# Reading a minibinder interface one substitution at a time

The target is a bacterial DUF1893 domain-containing protein, and the binder is a 64-residue minibinder.

Target sequence: MRHTLELYHGEDLLFCSDGKWLYPLFELEKYLEKPGLEKGDLLVKDKIIGRAAALILVHLGIRNVRAGVLSKPGKDVLLNHGVTYSFEKLVERILCRTEKMLQNEINPEAGYKTINDLIHQNENK

Starting binder sequence: NNYDDIEVRVYVRINEDGDKVVVIVVYGPDEGYENEVADIVMAVQDYYAQSGEEYKYEVEIEHL

Structure prediction before any mutation:
């Protein structure tokens, strides 16, 4: 089973999404609102993780991550916040709209707010 | 082909430290091709790794 984003407890797949862009992380946010989940025991597998995705994952309280493709800025975010991580492939950077918006952002709450506001801006139009 | 497919261009540049950098530019007509980008990056890295030379990699995601 290969999804854009998957959430595991041990070997058990709890949640998955084939959503586009950063939307799977906000679907994950809604899923994590379920009572009784210990976020520290959960593993997120994500096909591609840049700075934006890493900041959001830290904001959501995820402590274990496996990336398909991980950027160095994303790696630095995970490392600086004590997230256990691994990856298939590492790249120097990912240049896209949201990565440019967050170019020097190191604060997960600020990164989350920026992307959350952007997504809700599209909804209000 | 000019239907909503992803277009990929690859080139190599030298960075300030003298490293060879493979730049993977992915063009899509709409947002949300990140999943396909991951597959493309993996394939390109596997290709360049066969050369025996050391490379660094960058990804650029562009929209119409």
């Amino acid at each position: 089973m290969r999804h854009t984003l998957e959430l595991y407890h041990g070997e058990d797949l709890l949640f998955c999404s084939d959503g586009k862009w950063l939307y799977p992380l906000f679907e994950l946010e809604k899923y994590l609102e379920k009572p009784g989940l210990e976020k520290g025991d959960l593993l997120v597998k994500d096909k591609i993780i840049g700075r934006a995705a890493a900041l959001i994952l830290v904001h959501l309280g995820i402590r274990n991550v496996r990336a398909g493709v991980l950027s160095k800025p994303g790696k630095d975010v995970l490392l600086n916040h004590g997230v256990t991580y691994s990856f298939e492939k590492l790249v120097e950077r990912i240049l896209c709209r949201t990565e440019k918006m967050l170019q020097n952002e190191i604060n997960p709450e600020a990164g989350y707010k920026t992307i959350n506001d952007l997504i809700h801006q599209n909804e209000n139009k | 082909n000019n239907y909503d497919d992803i277009e990929v261009r690859v080139y190599v540049r030298i960075n300030e430290d003298g490293d060879k950098v493979v730049v993977i530019v992915v063009y899509g007509p709409d947002e949300g091709y990140e999943n396909e980008v991951a597959d493309i990056v993996m394939a390109v890295q596997d290709y360049y790794a066969q050369s025996g030379e050391e490379y660094k990699y960058e990804v650029e995601i562009e929209h119409l």

Both the structures and the binding effects described here were computed, not measured, so whether any of these designs really binds is unknown.

## G28→R

Binder residue G28 sat on the second strand and made no steady contact with the target. The substitution replaced the smallest residue with a long, positively charged one.

Our model estimated that G28→R plainly boosted binding, and the mutant became the current lead. R28 made no steady target contact either. Elsewhere, binder A38 now rested against target I48, while E34 lost its contact with target W21 and N35 lost both its hydrogen bond to T4 and its packing there. These changes do not explain the gain, which is best left as an unexplained effect of a residue outside the contact surface.

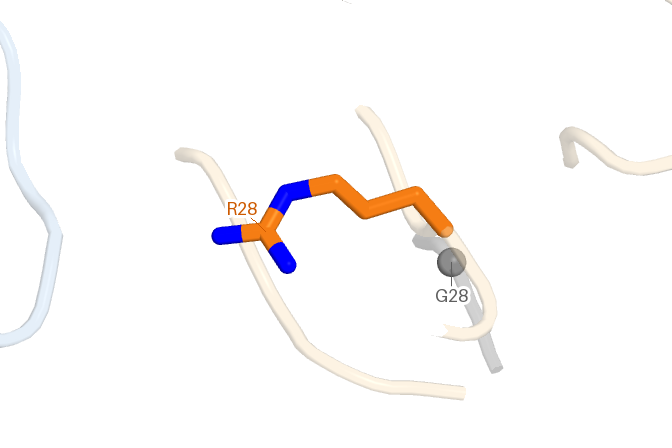
The G28→R substitution, with the old side chain in gray and the new one in orange; no target residue (blue in these close-ups) is near enough to be drawn. Here and below, any dashes link polar atoms that lie close in one sampled model; the text follows the consensus of the predictions, so the two can differ.

## Y3→E + E34→D + Y57→F

Binder Y3, in a loop, had no steady target contact. E34, on the helix, lay against target T4 and I48, and its side chain hydrogen-bonded to the backbone of W21. Y57, on the third strand, covered target V91, while its backbone paired with that of E92.

Mutant Y3→E + E34→D + Y57→F; the predicted target binding diminished, and the current lead stayed in place. E3 still touched nothing steadily, and F57 kept both of Y57's contacts. D34 still met T4 and I48 but lost the hydrogen bond to W21, probably because aspartate is one carbon shorter than glutamate. With three substitutions made together, the loss cannot be pinned on any one of them.

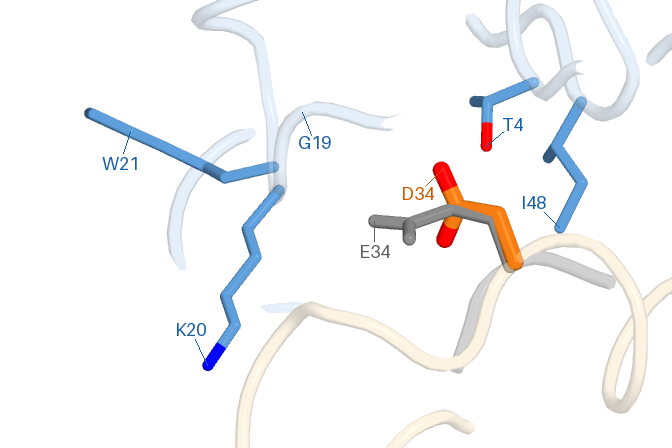
The E34→D substitution, with target residues T4, G19, K20, W21 and I48.

## G32→P

Binder G32, in the loop before the helix, made only light contact with target K20 and W21. Proline is bulkier and has a more rigid backbone.

Against the current lead, G32→P likely loses on binding, according to the prediction, so it was not carried forward. Yet P32 gained a backbone-to-backbone hydrogen bond with W21, and binder M42 and I61 picked up packing against target V69 and C96. The contacts therefore do not explain the loss. Proline's stiffness may have suited this loop poorly, but that is only an inference.

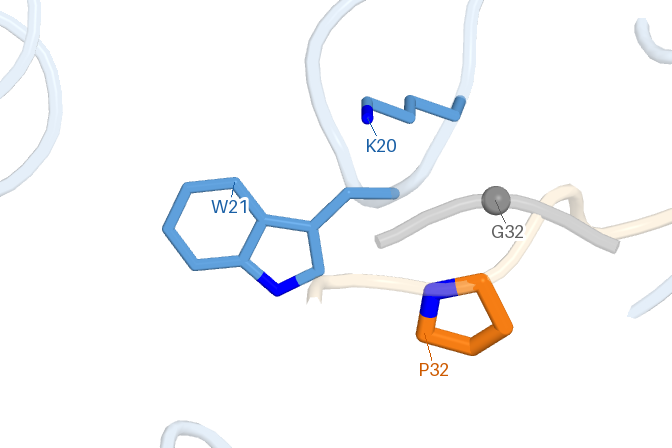
The G32→P substitution, with target residues K20 and W21.

## Q45→D

Binder Q45, on the helix, lay against target K89, and its side chain hydrogen-bonded to the backbone of L90. Aspartate is shorter and negatively charged.

The predicted effect of Q45→D on binding was favorable, a plain improvement, and this mutant became the current lead. D45 stayed against K89 and formed a salt bridge with it, while binder Y57 also came to rest on K89. The neighboring D46 lost its own salt bridge to the same lysine, and A38 lost its contact with I48. Placing a negative charge beside a positive one is a plausible reason for the gain, although the salt bridge moved from one binder residue to another rather than being added.

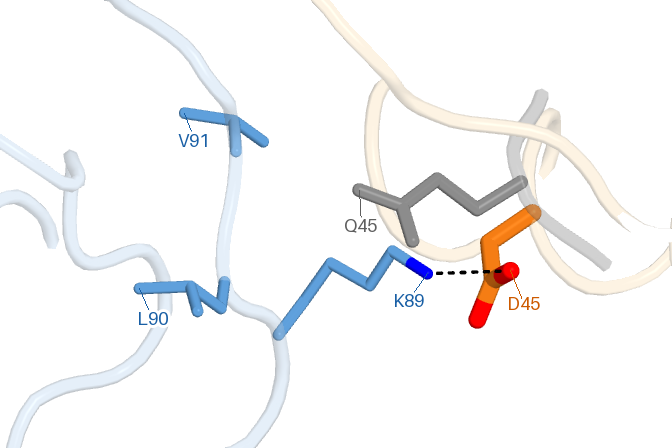
The Q45→D substitution, with target residues K89, L90 and V91.

## Y57→N

In the current lead, Y57 covered target K89 and V91, and its backbone hydrogen-bonded with that of E92. Asparagine is much smaller, polar and not aromatic.

Our model estimated that Y57→N greatly diminished binding, and the current lead was kept. On paper N57 looked well connected: it still touched K89 and V91, kept the backbone pairing with E92, and added a hydrogen bond to K89. The likely reason for the loss is that a small polar side chain covers less nonpolar surface than tyrosine's ring, a cost that one new hydrogen bond did not repay.

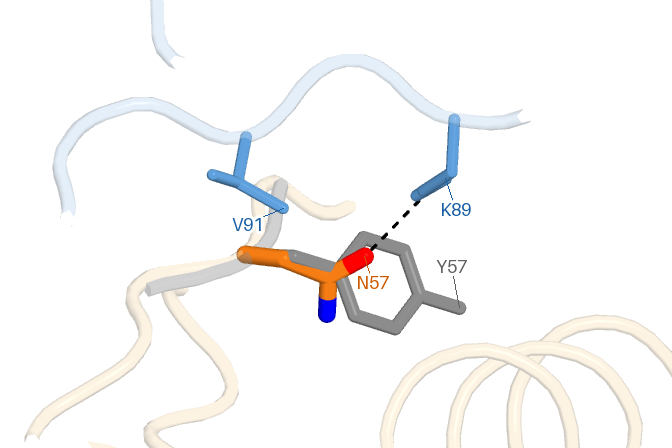
The Y57→N substitution, with target residues K89 and V91.

## G32→D + N35→W + E60→W

Binder G32 lightly touched target K20 and W21. N35, near the start of the helix, lay against target K47. E60, on the third strand, lay against target L95. This mutant put an acid in the loop and a large aromatic at each of the other two positions.

Mutant G32→D + N35→W + E60→W; the predicted target binding diminished by a wide margin, and the current lead stood. D32 rested on K20, W35 shifted from K47 to T4, and W60 remained on L95. Binder E34 lost its hydrogen bond to the backbone of W21. Two bulky tryptophans may have been hard to accommodate, but the substitutions were never separated, so none can be singled out.

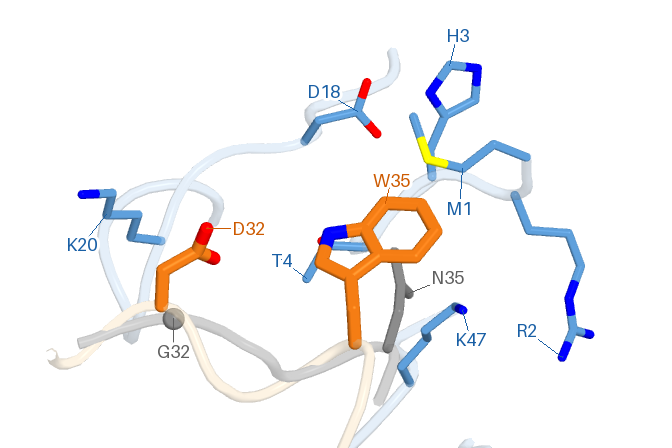
The N35→W and G32→D substitutions, with target residues M1, R2, H3, T4, D18, K20 and K47.

## K56→G

Binder K56, on the third strand, lay against target E92, an oppositely charged partner, but also sat near target K72, which carries the same charge. Glycine removes the side chain altogether.

Against the current lead, K56→G likely loses on binding in the model, and it was set aside. G56 kept only a slight contact with E92. The probable reason is simply the missing side chain: escaping the like charge of K72 did not make up for losing the cover over E92.

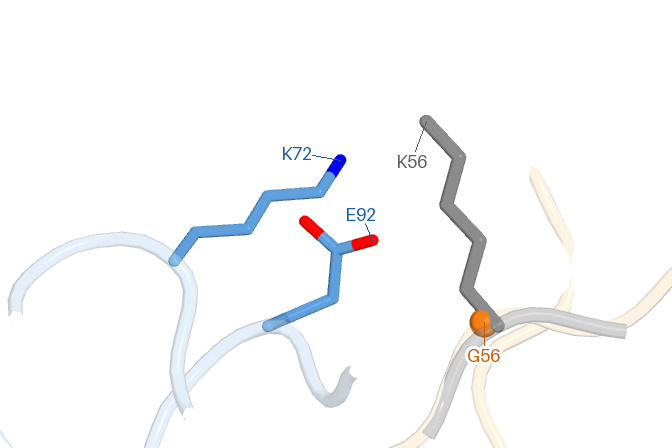
The K56→G substitution, with target residues K72 and E92.

## V41→Y

Binder V41, in the middle of the helix, was a compact nonpolar residue resting on target V69. Tyrosine is far larger and carries a hydroxyl group.

The predicted effect of V41→Y on binding was unfavorable, and strongly so; the current lead was unchanged. The model did not settle on a reliable placement for Y41, so its contacts cannot be described. The likely reason is size: a side chain that replaces valine with a full aromatic ring may not fit between the helix and the target.

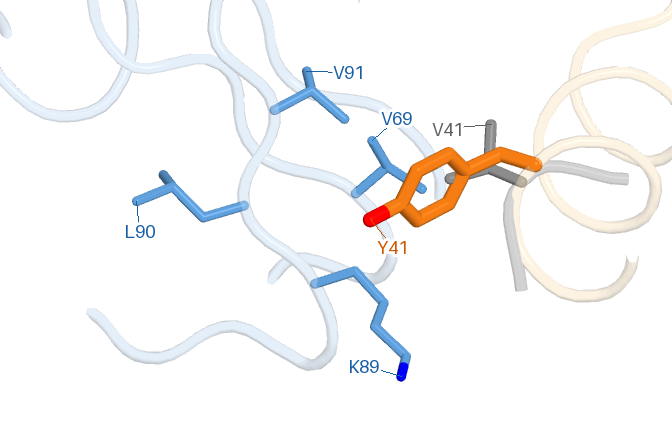
The V41→Y substitution, with target residues V69, K89, L90 and V91.

## D19→E + V22→A + E34→M

Binder D19 and V22, both on the second strand, had no steady target contact. E34 lay against target T4 and I48 and hydrogen-bonded through its side chain to the backbone of W21. Methionine is similar in length to glutamate but uncharged and mostly nonpolar.

Our model estimated that D19→E + V22→A + E34→M did not change binding, so the current lead remained. E19 and A22 still made no steady contact. M34 held on to T4 and I48 but gave up the hydrogen bond. Nearby, binder D30 formed a salt bridge with target K20, and the backbone of E31 hydrogen-bonded with that of W21. These gains may have offset the loss, though the combined mutant cannot prove it.

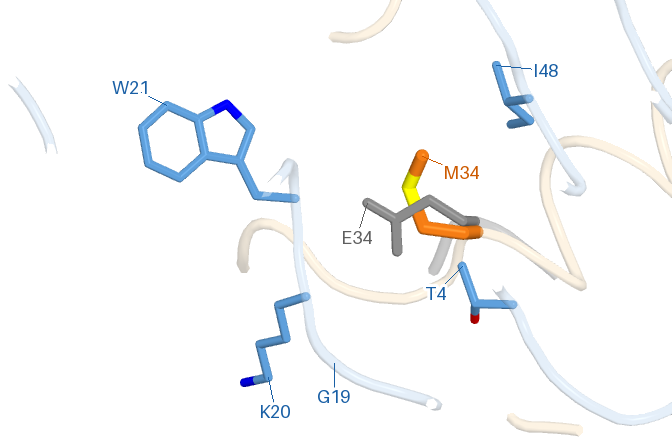
The E34→M substitution, with target residues T4, G19, K20, W21 and I48.

## E60→R

Binder E60 lay against target L95. Arginine reverses the charge and lengthens the side chain.

Mutant E60→R; the predicted target binding was preserved, and the current lead was retained. R60 also lay against L95. Both side chains have a carbon chain that can cover a leucine, which may be why the charge at the tip mattered little.

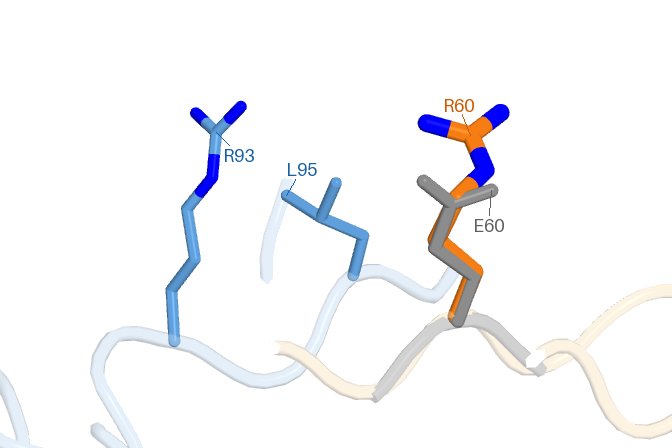
The E60→R substitution, with target residues R93 and L95.

## E31→Q

Binder E31, in the loop before the helix, rested against target W21. Glutamine has nearly the same shape without the negative charge.

Against the current lead, E31→Q likely ties on binding, by the model's estimate, and the lead did not change. Q31 kept the contact with W21. The result suggests that shape was enough here and that the charge contributed little.

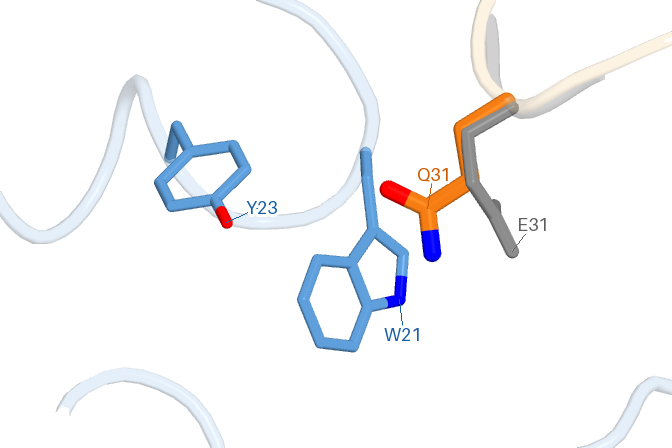
The E31→Q substitution, with target residues W21 and Y23.

## V41→F

V41 still rested on target V69. Phenylalanine is as bulky as an aromatic ring demands but, unlike tyrosine, has no hydroxyl group.

The predicted effect of V41→F on binding was unfavorable, again by a large margin, and the current lead held. F41 reached more of the target than valine had, touching V69, K89 and V91. Meanwhile binder M42 lost its contacts with G68 and E88, and E34 moved from T4 to W21. Since both aromatics fared badly with or without the hydroxyl, bulk is the likelier problem, perhaps because it pushes neighboring residues out of place.

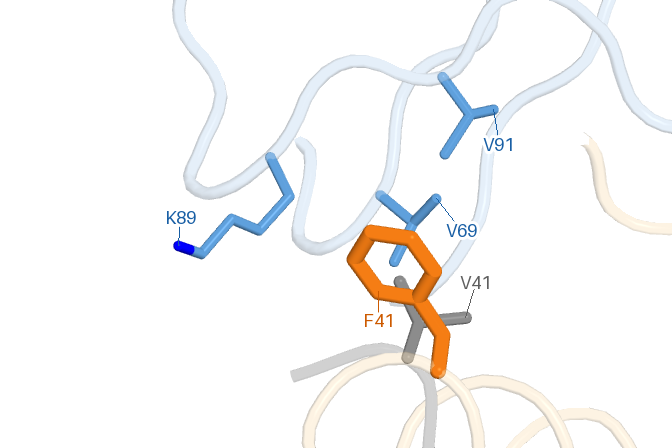
The V41→F substitution, with target residues V69, K89 and V91.

## E58→L

Binder E58, on the third strand, lay against target E92 and R93 and formed a salt bridge with R93. Leucine is nonpolar and cannot form one.

Our model estimated that E58→L did not change binding, and the current lead was kept. L58 lay against R93 and L95 instead. New nonpolar contact with L95 may have compensated for the lost salt bridge.

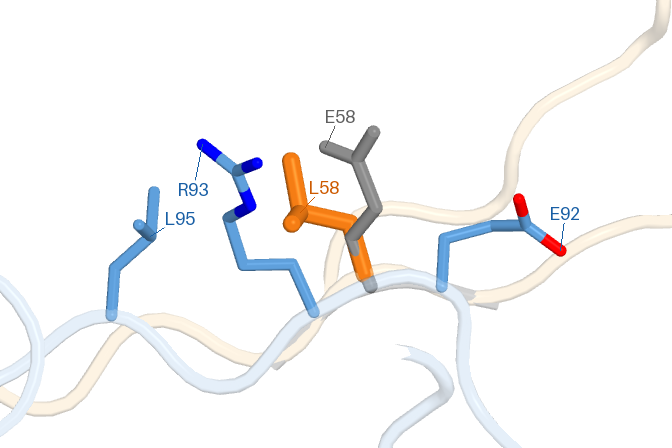
The E58→L substitution, with target residues E92, R93 and L95.

## I14→T + E34→M + D45→I

Binder I14, on the first strand, had no steady target contact. E34 touched target T4 and I48 and hydrogen-bonded to the backbone of W21. D45 lay against target K89 and held a salt bridge with it. This mutant made one nonpolar residue polar and two acids nonpolar.

Mutant I14→T + E34→M + D45→I; the predicted target binding enhanced plainly, and this became the current lead. T14 still touched nothing steadily, M34 kept T4 and I48, and I45 stayed against K89 without the salt bridge. Binder A38 regained I48, D30 bridged to target K20, and E31's backbone paired with W21's, while M42 and Y57 lost contact with K89. Nonpolar side chains may suit positions 34 and 45 because they can still cover the neighboring target residues, but the gain belongs to the combination.

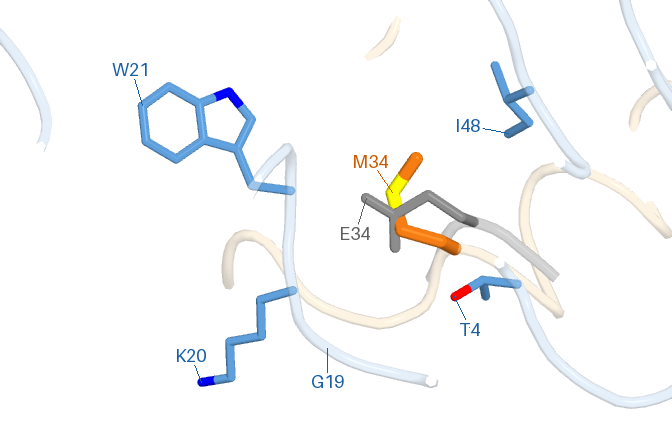
The E34→M substitution, with target residues T4, G19, K20, W21 and I48.

## E60→R, on the new lead

Binder E60 again lay against target L95, now in the background of T14, M34 and I45.

Against the current lead, E60→R likely ties on binding, as predicted before, and was not carried forward. R60 kept the contact with L95, and binder M42 regained K89. The carbon chain shared by both residues remains a reasonable explanation.

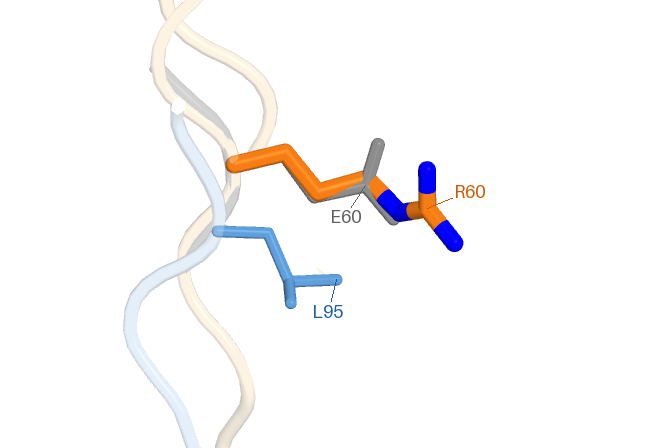
The E60→R substitution in the new lead, with target residue L95.

## D19→E

Binder D19 had no steady target contact. Glutamate keeps the charge and adds one carbon.

The predicted effect of D19→E on binding was null, and the current lead stayed. E19 made no steady contact either, so a small, charge-preserving change away from the target plausibly had little to act on.

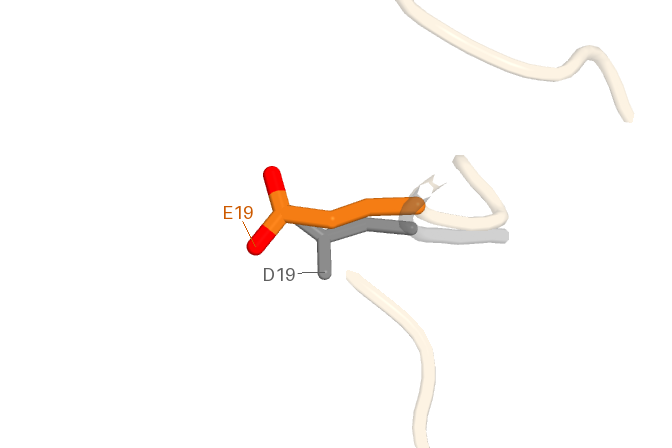
The D19→E substitution, with no target residue near enough to be drawn.

## K56→H

K56 still lay against target E92, with the like charge of K72 nearby. Histidine is shorter, with a polar aromatic ring.

Our model estimated that K56→H did not change binding, so the current lead was kept. H56 lay against E92 and hydrogen-bonded to it. Unlike glycine, histidine has a side chain that can cover E92, which may be why it matched lysine.

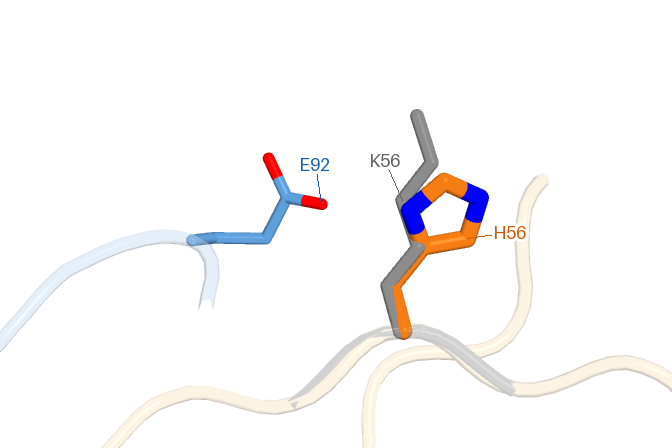
The K56→H substitution, with target residue E92.

## The overall best design

The best design was the I14→T + E34→M + D45→I mutant, which also carried G28→R. It was predicted to bind far better than the starting design.

Final binder sequence: NNYDDIEVRVYVRTNEDGDKVVVIVVYRPDEGYMNEVADIVMAVIDYYAQSGEEYKYEVEIEHL

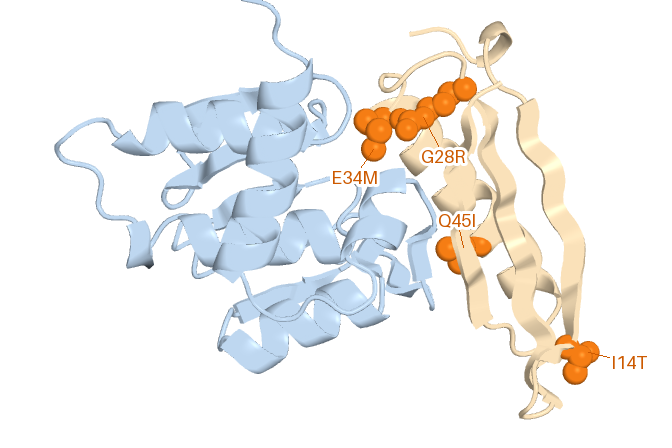
The whole final complex, with the target in pale blue, the binder in pale orange, and the side chains that differ from the start shown as orange spheres.

## What this target wants from a binder

The predictions favor a binder that presents two surfaces: a helix over target T4, K47, I48, V69 and K89, and a strand running alongside target V91 to C96.

On the helix, position 41 needs a small nonpolar side chain over V69; both aromatics tried there were costly. Position 45 should cover K89. Aspartate improved on glutamine, and isoleucine was part of a later gain, so neither a charge nor a salt bridge at that position appears essential. Position 34 should cover T4 and I48. Methionine did so in one tie and one improvement, always alongside other changes, which suggests that the hydrogen bond to W21 is dispensable.

On the strand, the backbones of Y57, V59 and I61 pair with the target. Position 57 favors a large aromatic side chain over V91, and the small, polar asparagine is one to avoid. Position 56 needs a side chain that covers E92: lysine and histidine served equally, glycine did not. Positions 58 and 60 are more tolerant, accepting leucine and arginine respectively.

In the loop before the helix, proline at position 32 is best avoided, while position 31 accepts glutamate or glutamine against W21. Tryptophan at positions 35 and 60 deserves caution, since it appeared only in a combination that fared badly. Finally, the gain from arginine at position 28 is a reminder that contacts alone do not account for every prediction.